Biochemist: The target is the probable chemoreceptor glutamine deamidase CheD from Cereibacter sphaeroides: MTRCDDRPSASQISITHVTQGSCVASASPNEVYATILGSCICTCMCDPVAGVGGMNHFLLPSADVEDAQHLRYGSHAMELLINALLKLGAARQRIEAKIFGGAMMTPQLGAIGQANAAFARRYLRDEGIRCTAHSLGGNRARRIRFWPKTGRVQQMFLGSEDVVPNEQPQFRLQGGAGDVTFFDRHNNAEMPDPIKEPR

The starting minibinder is: NEDVYFPFYPYGYLRMTGSFYKRMKKRLKKAGINSPDEFLEKVQDVKSIKDPQEFLLKIMEMDDKEFKEALKEVIEKAAQRDWKEINQ

Structure prediction before any mutation:
Amino acid sequence: MTRCDDRPSASQISITHVTQGSCVASASPNEVYATILGSCICTCMCDPVAGVGGMNHFLLPSADVEDAQHLRYGSHAMELLINALLKLGAARQRIEAKIFGGAMMTPQLGAIGQANAAFARRYLRDEGIRCTAHSLGGNRARRIRFWPKTGRVQQMFLGSEDVVPNEQPQFRLQGGAGDVTFFDRHNNAEMPDPIKEPR
Amino acid sequence: NEDVYFPFYPYGYLRMTGSFYKRMKKRLKKAGINSPDEFLEKVQDVKSIKDPQEFLLKIMEMDDKEFKEALKEVIEKAAQRDWKEINQ
Repeated sequence: MTRCDDRPSASQISITHVTQGSCVASASPNEVYATILGSCICTCMCDPVAGVGGMNHFLLPSADVEDAQHLRYGSHAMELLINALLKLGAARQRIEAKIFGGAMMTPQLGAIGQANAAFARRYLRDEGIRCTAHSLGGNRARRIRFWPKTGRVQQMFLGSEDVVPNEQPQFRLQGGAGDVTFFDRHNNAEMPDPIKEPR
Repeated sequence: NEDVYFPFYPYGYLRMTGSFYKRMKKRLKKAGINSPDEFLEKVQDVKSIKDPQEFLLKIMEMDDKEFKEALKEVIEKAAQRDWKEINQ
């Protein structure tokens, strides 16, 4: 009848999807951050003592690692994440990081993915942030799940069979007033970005 | 009573009314699944589900026995996906 379990229920798990340009942080045991990566980089940071963590998702716009403007963009993405953790009570010296992404999705994107990976590694090294795990490079996209409270990360590599078939579904007769609507970004670039819509 | 948006990257997203999301949450909980978001992640992992809108509408019309069987099938097929813990 009654369960004697004082920890938060798994029914309260909220999954927040982190897209390019986003930075999120939390101390909640009920938050999970999820993302999908090609040549982009995802940084997962955690202070495991304070029980706070955060995730960013960024892409340097060129393979030129010496472009000062692009390096400032990458450094800013990392600084936003670190500052968000500090505001939640993290101690700078306890922050640990895991980094993911940088895949060669096409030959052209390979150079960008490698540059992103190189930037992330150098940033963490130069800033003295311990990188406890990584999965970088290769030619497969990745799905990432991150638990900010604990620093736990799961990864799944995606293969060509994971891509939705190249079907061109028309928009269904939408109940725009109906209960469930699926929007296919493949066929309509004007569809709302889930991160930009209120939740 | 706000709409809930759940991404199905890289190809799209679901928009659900708040009332549908709450009803699904309640029904999932009765069937032992405590997080609608985790369930929707699993639906995304099932390759044979080509039409998540049609699938969600259909399972919400099922009786409780059929609903539980559909959930078990989603969980089983999603578990065939190669999620790996990254610790060191």

Structural biologist: Every structure and binding effect we discuss is computed, not measured.

Biochemist: What does Y9V/N34Q/D37L do?

Structural biologist: It is predicted to be neutral, so the start remains the running best. The binder's loop residue Tyr9 originally rests on target Ile36, Asp37 in helix 2 meets target Ile15, and Asn34 is peripheral. The mutant's placement is too uncertain to say what replaces these contacts.

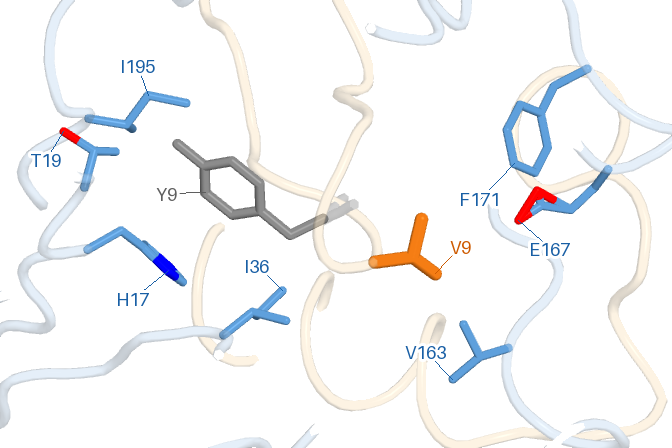
Y9V near target His17, Ile36 and Val163, with the old side chain gray, the new one orange and target residues blue. In every panel, a dashed line is a polar contact in that particular model; a bond that most other predictions lack is treated as absent in the text.

Biochemist: And Y13V/E41Y/E85Y?

Structural biologist: It ranks about the same and is not kept. Binder Val13 retains a backbone hydrogen bond to target Phe183 but stops packing there. Tyr41, in helix 2, loses salt bridges to target Arg143 and Arg145 while reaching Ala34; Tyr85, in the tail, trades its salt bridge to target Arg152 for packing. Aromatic contact may offset the lost charge pairs, though the pose also shifts.

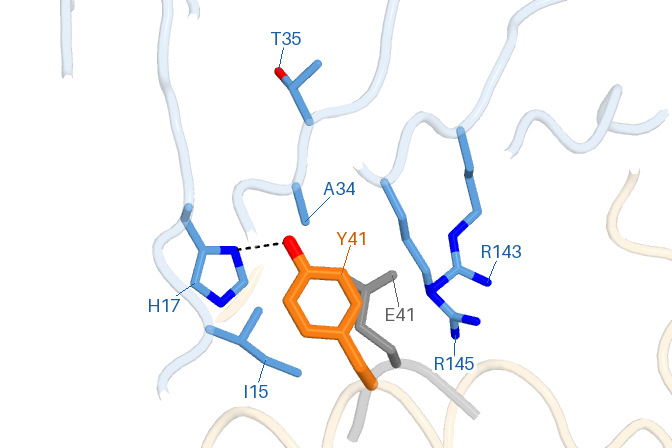
E41Y beside target Ile15, His17, Ala34, Arg143 and Arg145.

Biochemist: How does Y13D/N87D fare?

Structural biologist: Predicted affinity falls. These loop mutations remove the ring lying against target Phe183 and add a charge where Asn87 grazed target Thr132 and Ala133. No reliable pose emerges to show which matters.

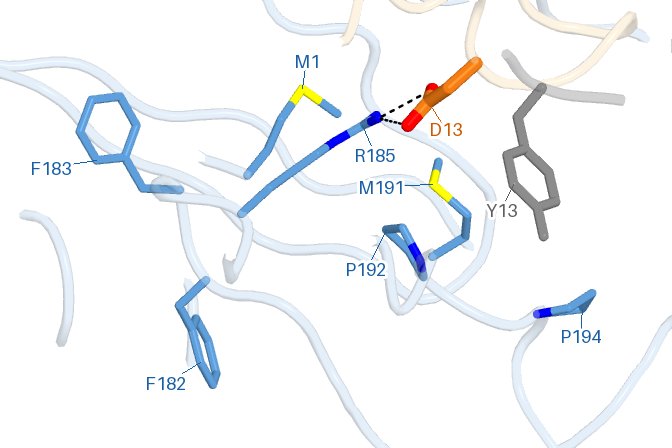
Y13D near target Phe182, Phe183 and Arg185.

Biochemist: What about R15I/T17H?

Structural biologist: The pair is predicted to be tolerated, without displacing the running best. Both loop positions lose side-chain hydrogen bonds but keep backbone bonds to target Thr181 and Asp179 in a shifted pose. Backbone pairing can accommodate different side chains, which may explain the tolerance.

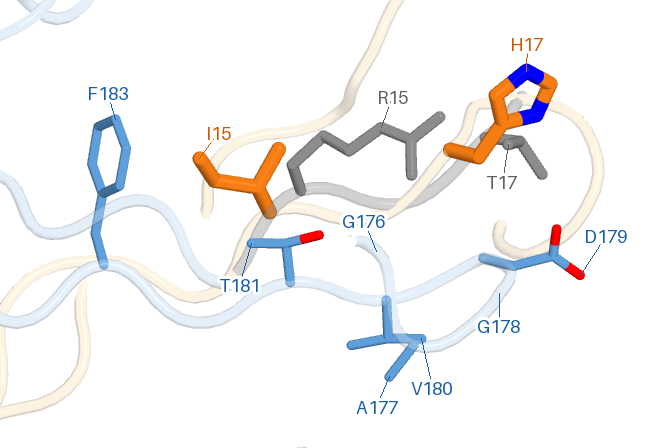
R15I/T17H alongside target Asp179, Thr181 and Phe183.

Biochemist: What happens with P7Q/S35N/K42F/D51N?

Structural biologist: It ranks lower. In the binder's loops, Pro7 had touched target His17, and Ser35 had hydrogen-bonded to target Ile13's backbone. Binder Lys42 and Asp51 had no steady partners. The mutant cannot be placed confidently, leaving the cause open.

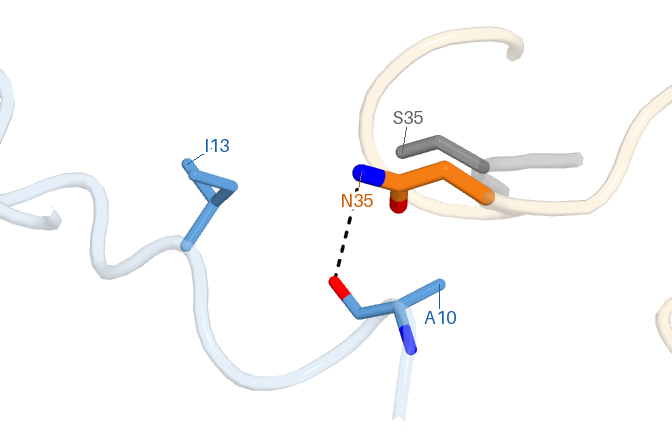
S35N near target Ala10 and Ile13, with the old binder overlaid on the new pose.

Biochemist: And P7N/E41D/M60S?

Structural biologist: Predicted affinity rises, making this the running best. Unlike proline, Asn7 can donate hydrogen bonds, and it bonds to target Arg185 and, through its backbone, His17. The shorter Asp41 loses its bond to target His17 but keeps both arginine salt bridges. Position 60, in helix 3, has no steady contact either way. The new bonds may help, but no mutation is isolated.

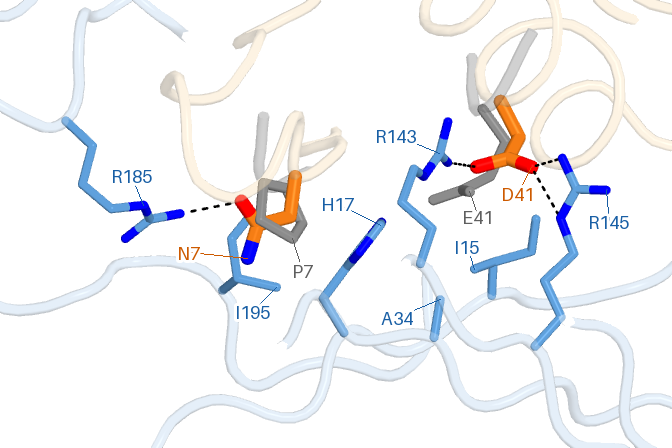
P7N/E41D with target His17, Arg143, Arg145 and Arg185.

Biochemist: From there, what does F20T/K25R/Q44I do?

Structural biologist: It is predicted to be deleterious. In helix 1, Phe20 had covered target Asp179 and Val180, and Lys25 had bonded to target Gln12; Gln44, in helix 2, only brushed target Arg143. Losing the ring could cost packing, but there is no dependable pose to check.

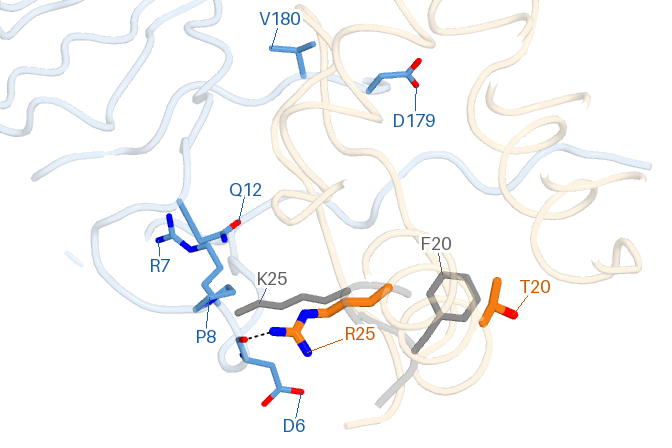
F20T/K25R near target Gln12, Asp179 and Val180.

Biochemist: How about Y13F/M16N?

Structural biologist: Predicted affinity holds steady, and the running best stands. As the pose shifts, binder residue 13 moves from target Phe183 to Met191, and residue 16 from target Val180 to Met1. This loop may have several comparable arrangements.

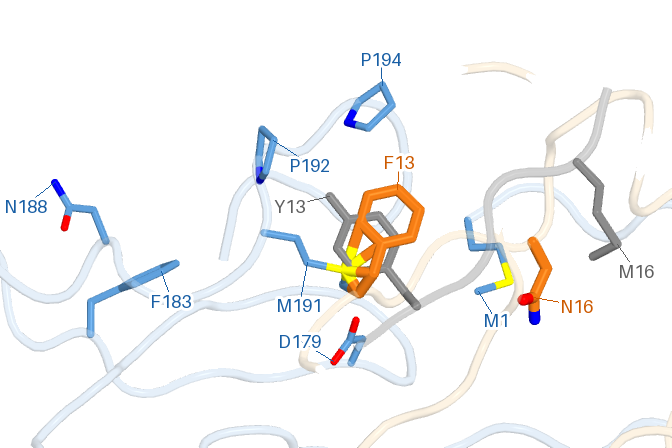
Y13F/M16N with target Met1, Phe183 and Met191.

Biochemist: What comes of Y13D/K25R/I86V/N87D?

Structural biologist: It ranks slightly higher and becomes the running best. The pose shifts, and the tail's Val86 still packs against target Phe100 and Val153, keeping the backbone bond to Val153 but losing Lys98 and Gln155. The other new residues hardly reach the target, so their contacts do not explain the gain. Y13D/N87D ranked lower earlier, suggesting that context matters.

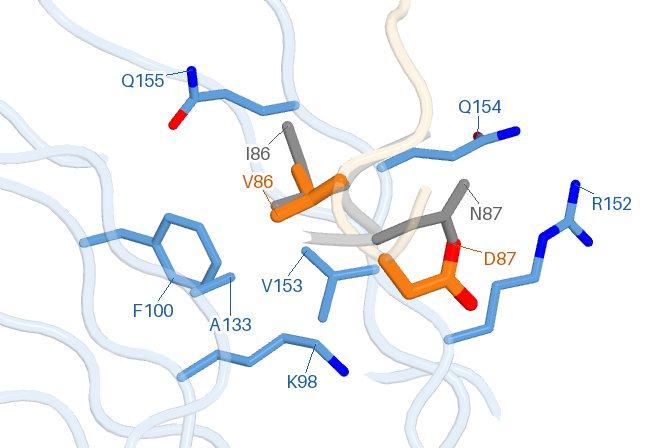
I86V/N87D beside target Lys98, Phe100 and Val153.

Biochemist: And Y11V/K29I/V86Y?

Structural biologist: Predicted affinity falls sharply, with no trustworthy pose. The binder's loop residue Tyr11 had leaned on target Val163, while Lys29 in helix 1 had no steady partner. Tyrosine may be too bulky for the patch at target Phe100 and Val153, which accepts valine or isoleucine, but losing Tyr11 could also matter.

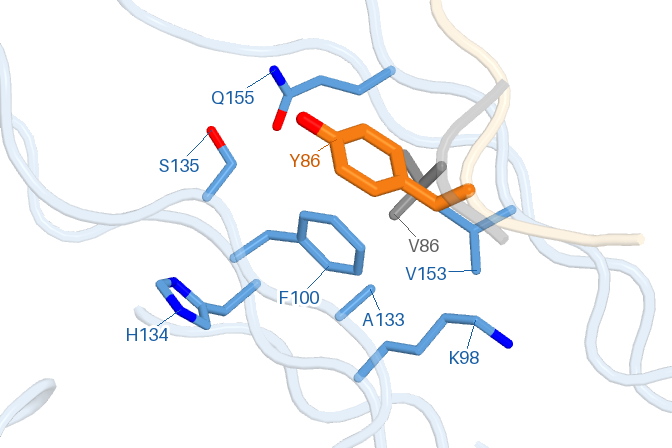
V86Y near target Phe100, Ala133 and Val153.

Biochemist: What is the effect of D82L/K84T?

Structural biologist: It is predicted to be severely damaging. In the tail, Asp82 had skimmed target Gln155 and Met156, and Lys84 had paired backbones with target Gln155. The mutations might disturb the tail's shape, though the new geometry is unresolved.

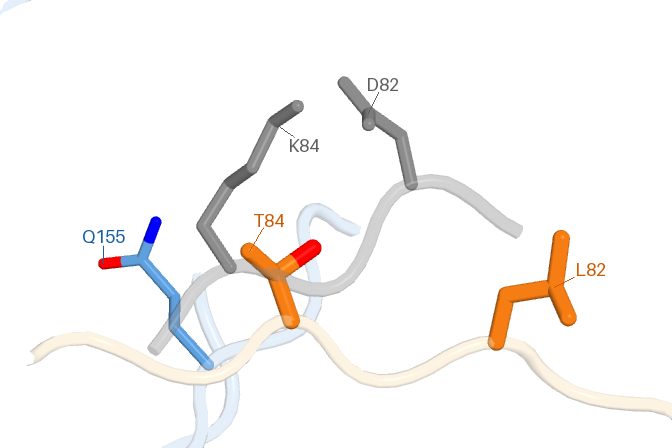
D82L/K84T beside target Gln155.

Biochemist: How does D13F/S35N/D41E compare?

Structural biologist: It ranks lower. Binder Phe13 packs broadly, including against target Phe171 and Phe183, and Asn35 keeps the bond to target Ile13. Glu41 regains target His17 but loses the Arg145 salt bridge, and the shifted pose separates binder Asp37 from target Ile15. Those helix 2 losses may outweigh the added packing.

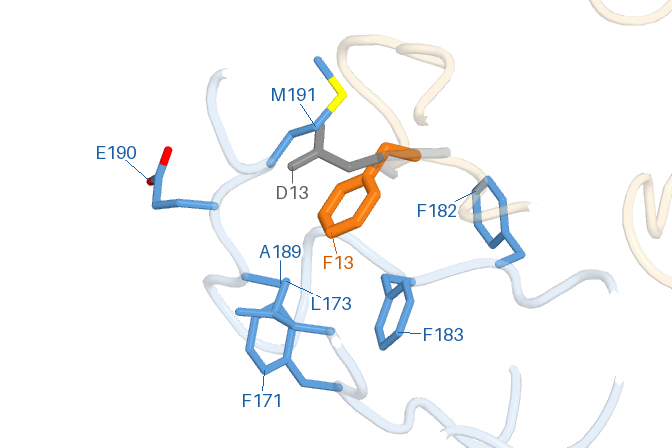
D13F among target Phe171, Phe183 and Met191.

Biochemist: What about E38Y/D45W?

Structural biologist: This trial ranks far lower. In helix 2, Glu38 had only grazed target Ile13 and Ile15, but Asp45 had formed salt bridges with target Arg143 and Arg145. Bulky, uncharged tryptophan cannot replace those, a plausible cause, although the mutations come together and the pose is uncertain.

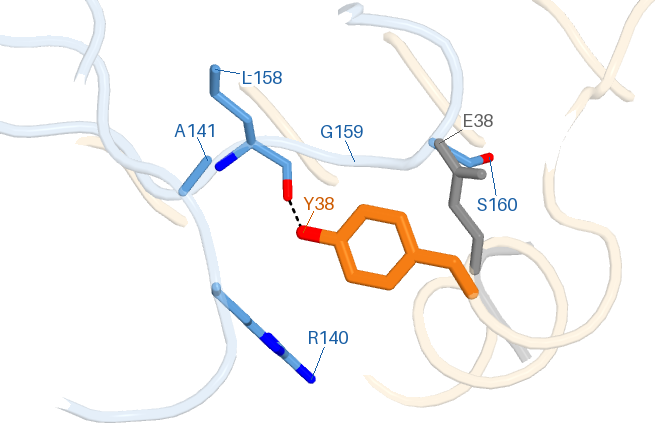
E38Y near target Arg140, Ala141 and Leu158, with the old binder overlaid on the new pose.

Biochemist: And Q44I/E61K?

Structural biologist: It is predicted to be beneficial and is carried forward. Ile44 gives up hydrogen bonds to target His17 and Arg143 but still packs against that arginine, which gains a bond to binder Asp41's backbone. In helix 3, Lys61 loses glutamate's contact with target Pro198. Helix 2 may sit more snugly, but Q44I also appeared in a lower-ranking trial and cannot take sole credit.

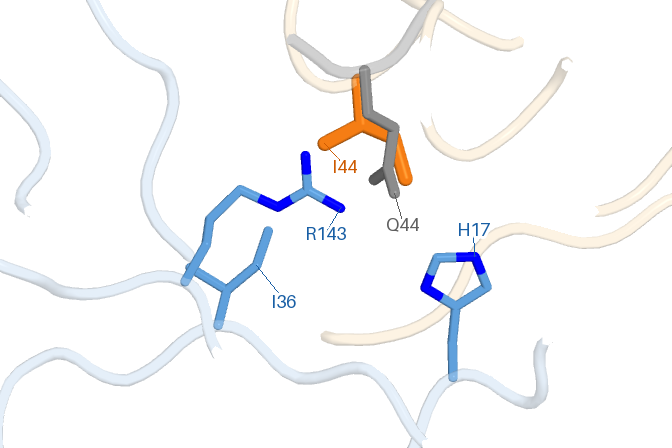
Q44I beside target His17, Ile36 and Arg143.

Biochemist: What does R25K/N34D/I44K/V86I do?

Structural biologist: Predicted affinity falls. Binder residue 25 switches from target Asp6 to Gln12, which binder residue 34 releases. Lys44 leaves target Arg143 for His17, perhaps repelled by the like charge. Ile86 recovers target Lys98 and Gln155, yet the pose shifts and binder Asp37 loses target Ser14 and Ile15, again suggesting a cost at helix 2.

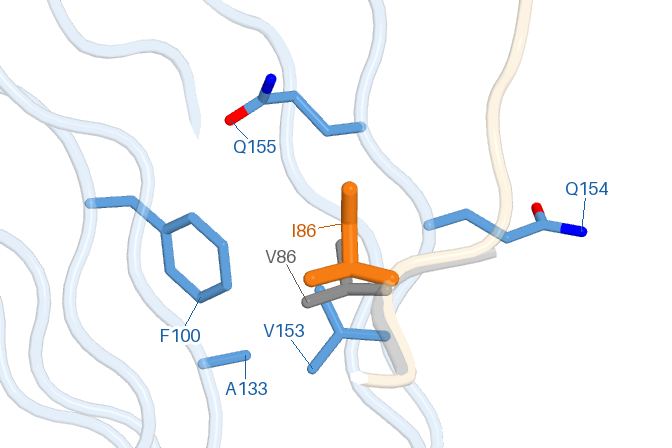
V86I with target Phe100, Val153 and Gln155.

Biochemist: Which design is best overall?

Structural biologist: The one carrying P7N/Y13D/K25R/E41D/Q44I/M60S/E61K/I86V/N87D. It ranks far higher than the start, with moderate confidence in its predicted interface.

Its sequence is: NEDVYFNFYPYGDLRMTGSFYKRMRKRLKKAGINSPDEFLDKVIDVKSIKDPQEFLLKISKMDDKEFKEALKEVIEKAAQRDWKEVDQ

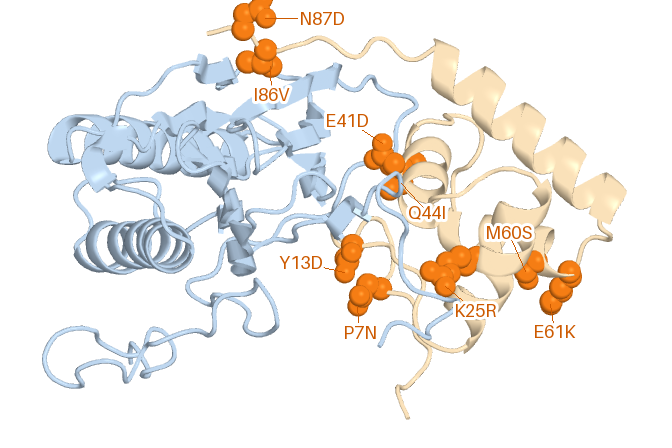
The final complex, with the target pale blue, the binder pale orange and side chains that differ from the start as orange spheres.

Biochemist: What does this target want from a binder?

Structural biologist: The predictions favor two anchors. In helix 2, aspartates at 41 and 45 pair with target Arg143 and Arg145, with nonpolar Ile44 alongside. Nearby, the binder's small polar Ser35 and Asp37 bond to the target backbone at Ile13 and Ile15.

In the tail, Trp83 spreads its large ring across target Arg143 to Arg145 and Gln154 to Met156. Binder Arg81 and Glu85 complement target Asp162 and Arg152. Positions 84 and 86 pair backbones with target Gln155 and Val153, and a compact aliphatic side chain at 86 suits target Phe100. Elsewhere, binder Tyr9 and Pro10 add packing, while positions 13 to 17 appear more adaptable.

The predictions disfavor combinations that replace Asp45 with a bulky residue, put tyrosine at 86, alter 82 and 84 together, or pull Asp37 off the target. Those warnings come from grouped mutations, but they suggest preserving both anchors before seeking extra contacts.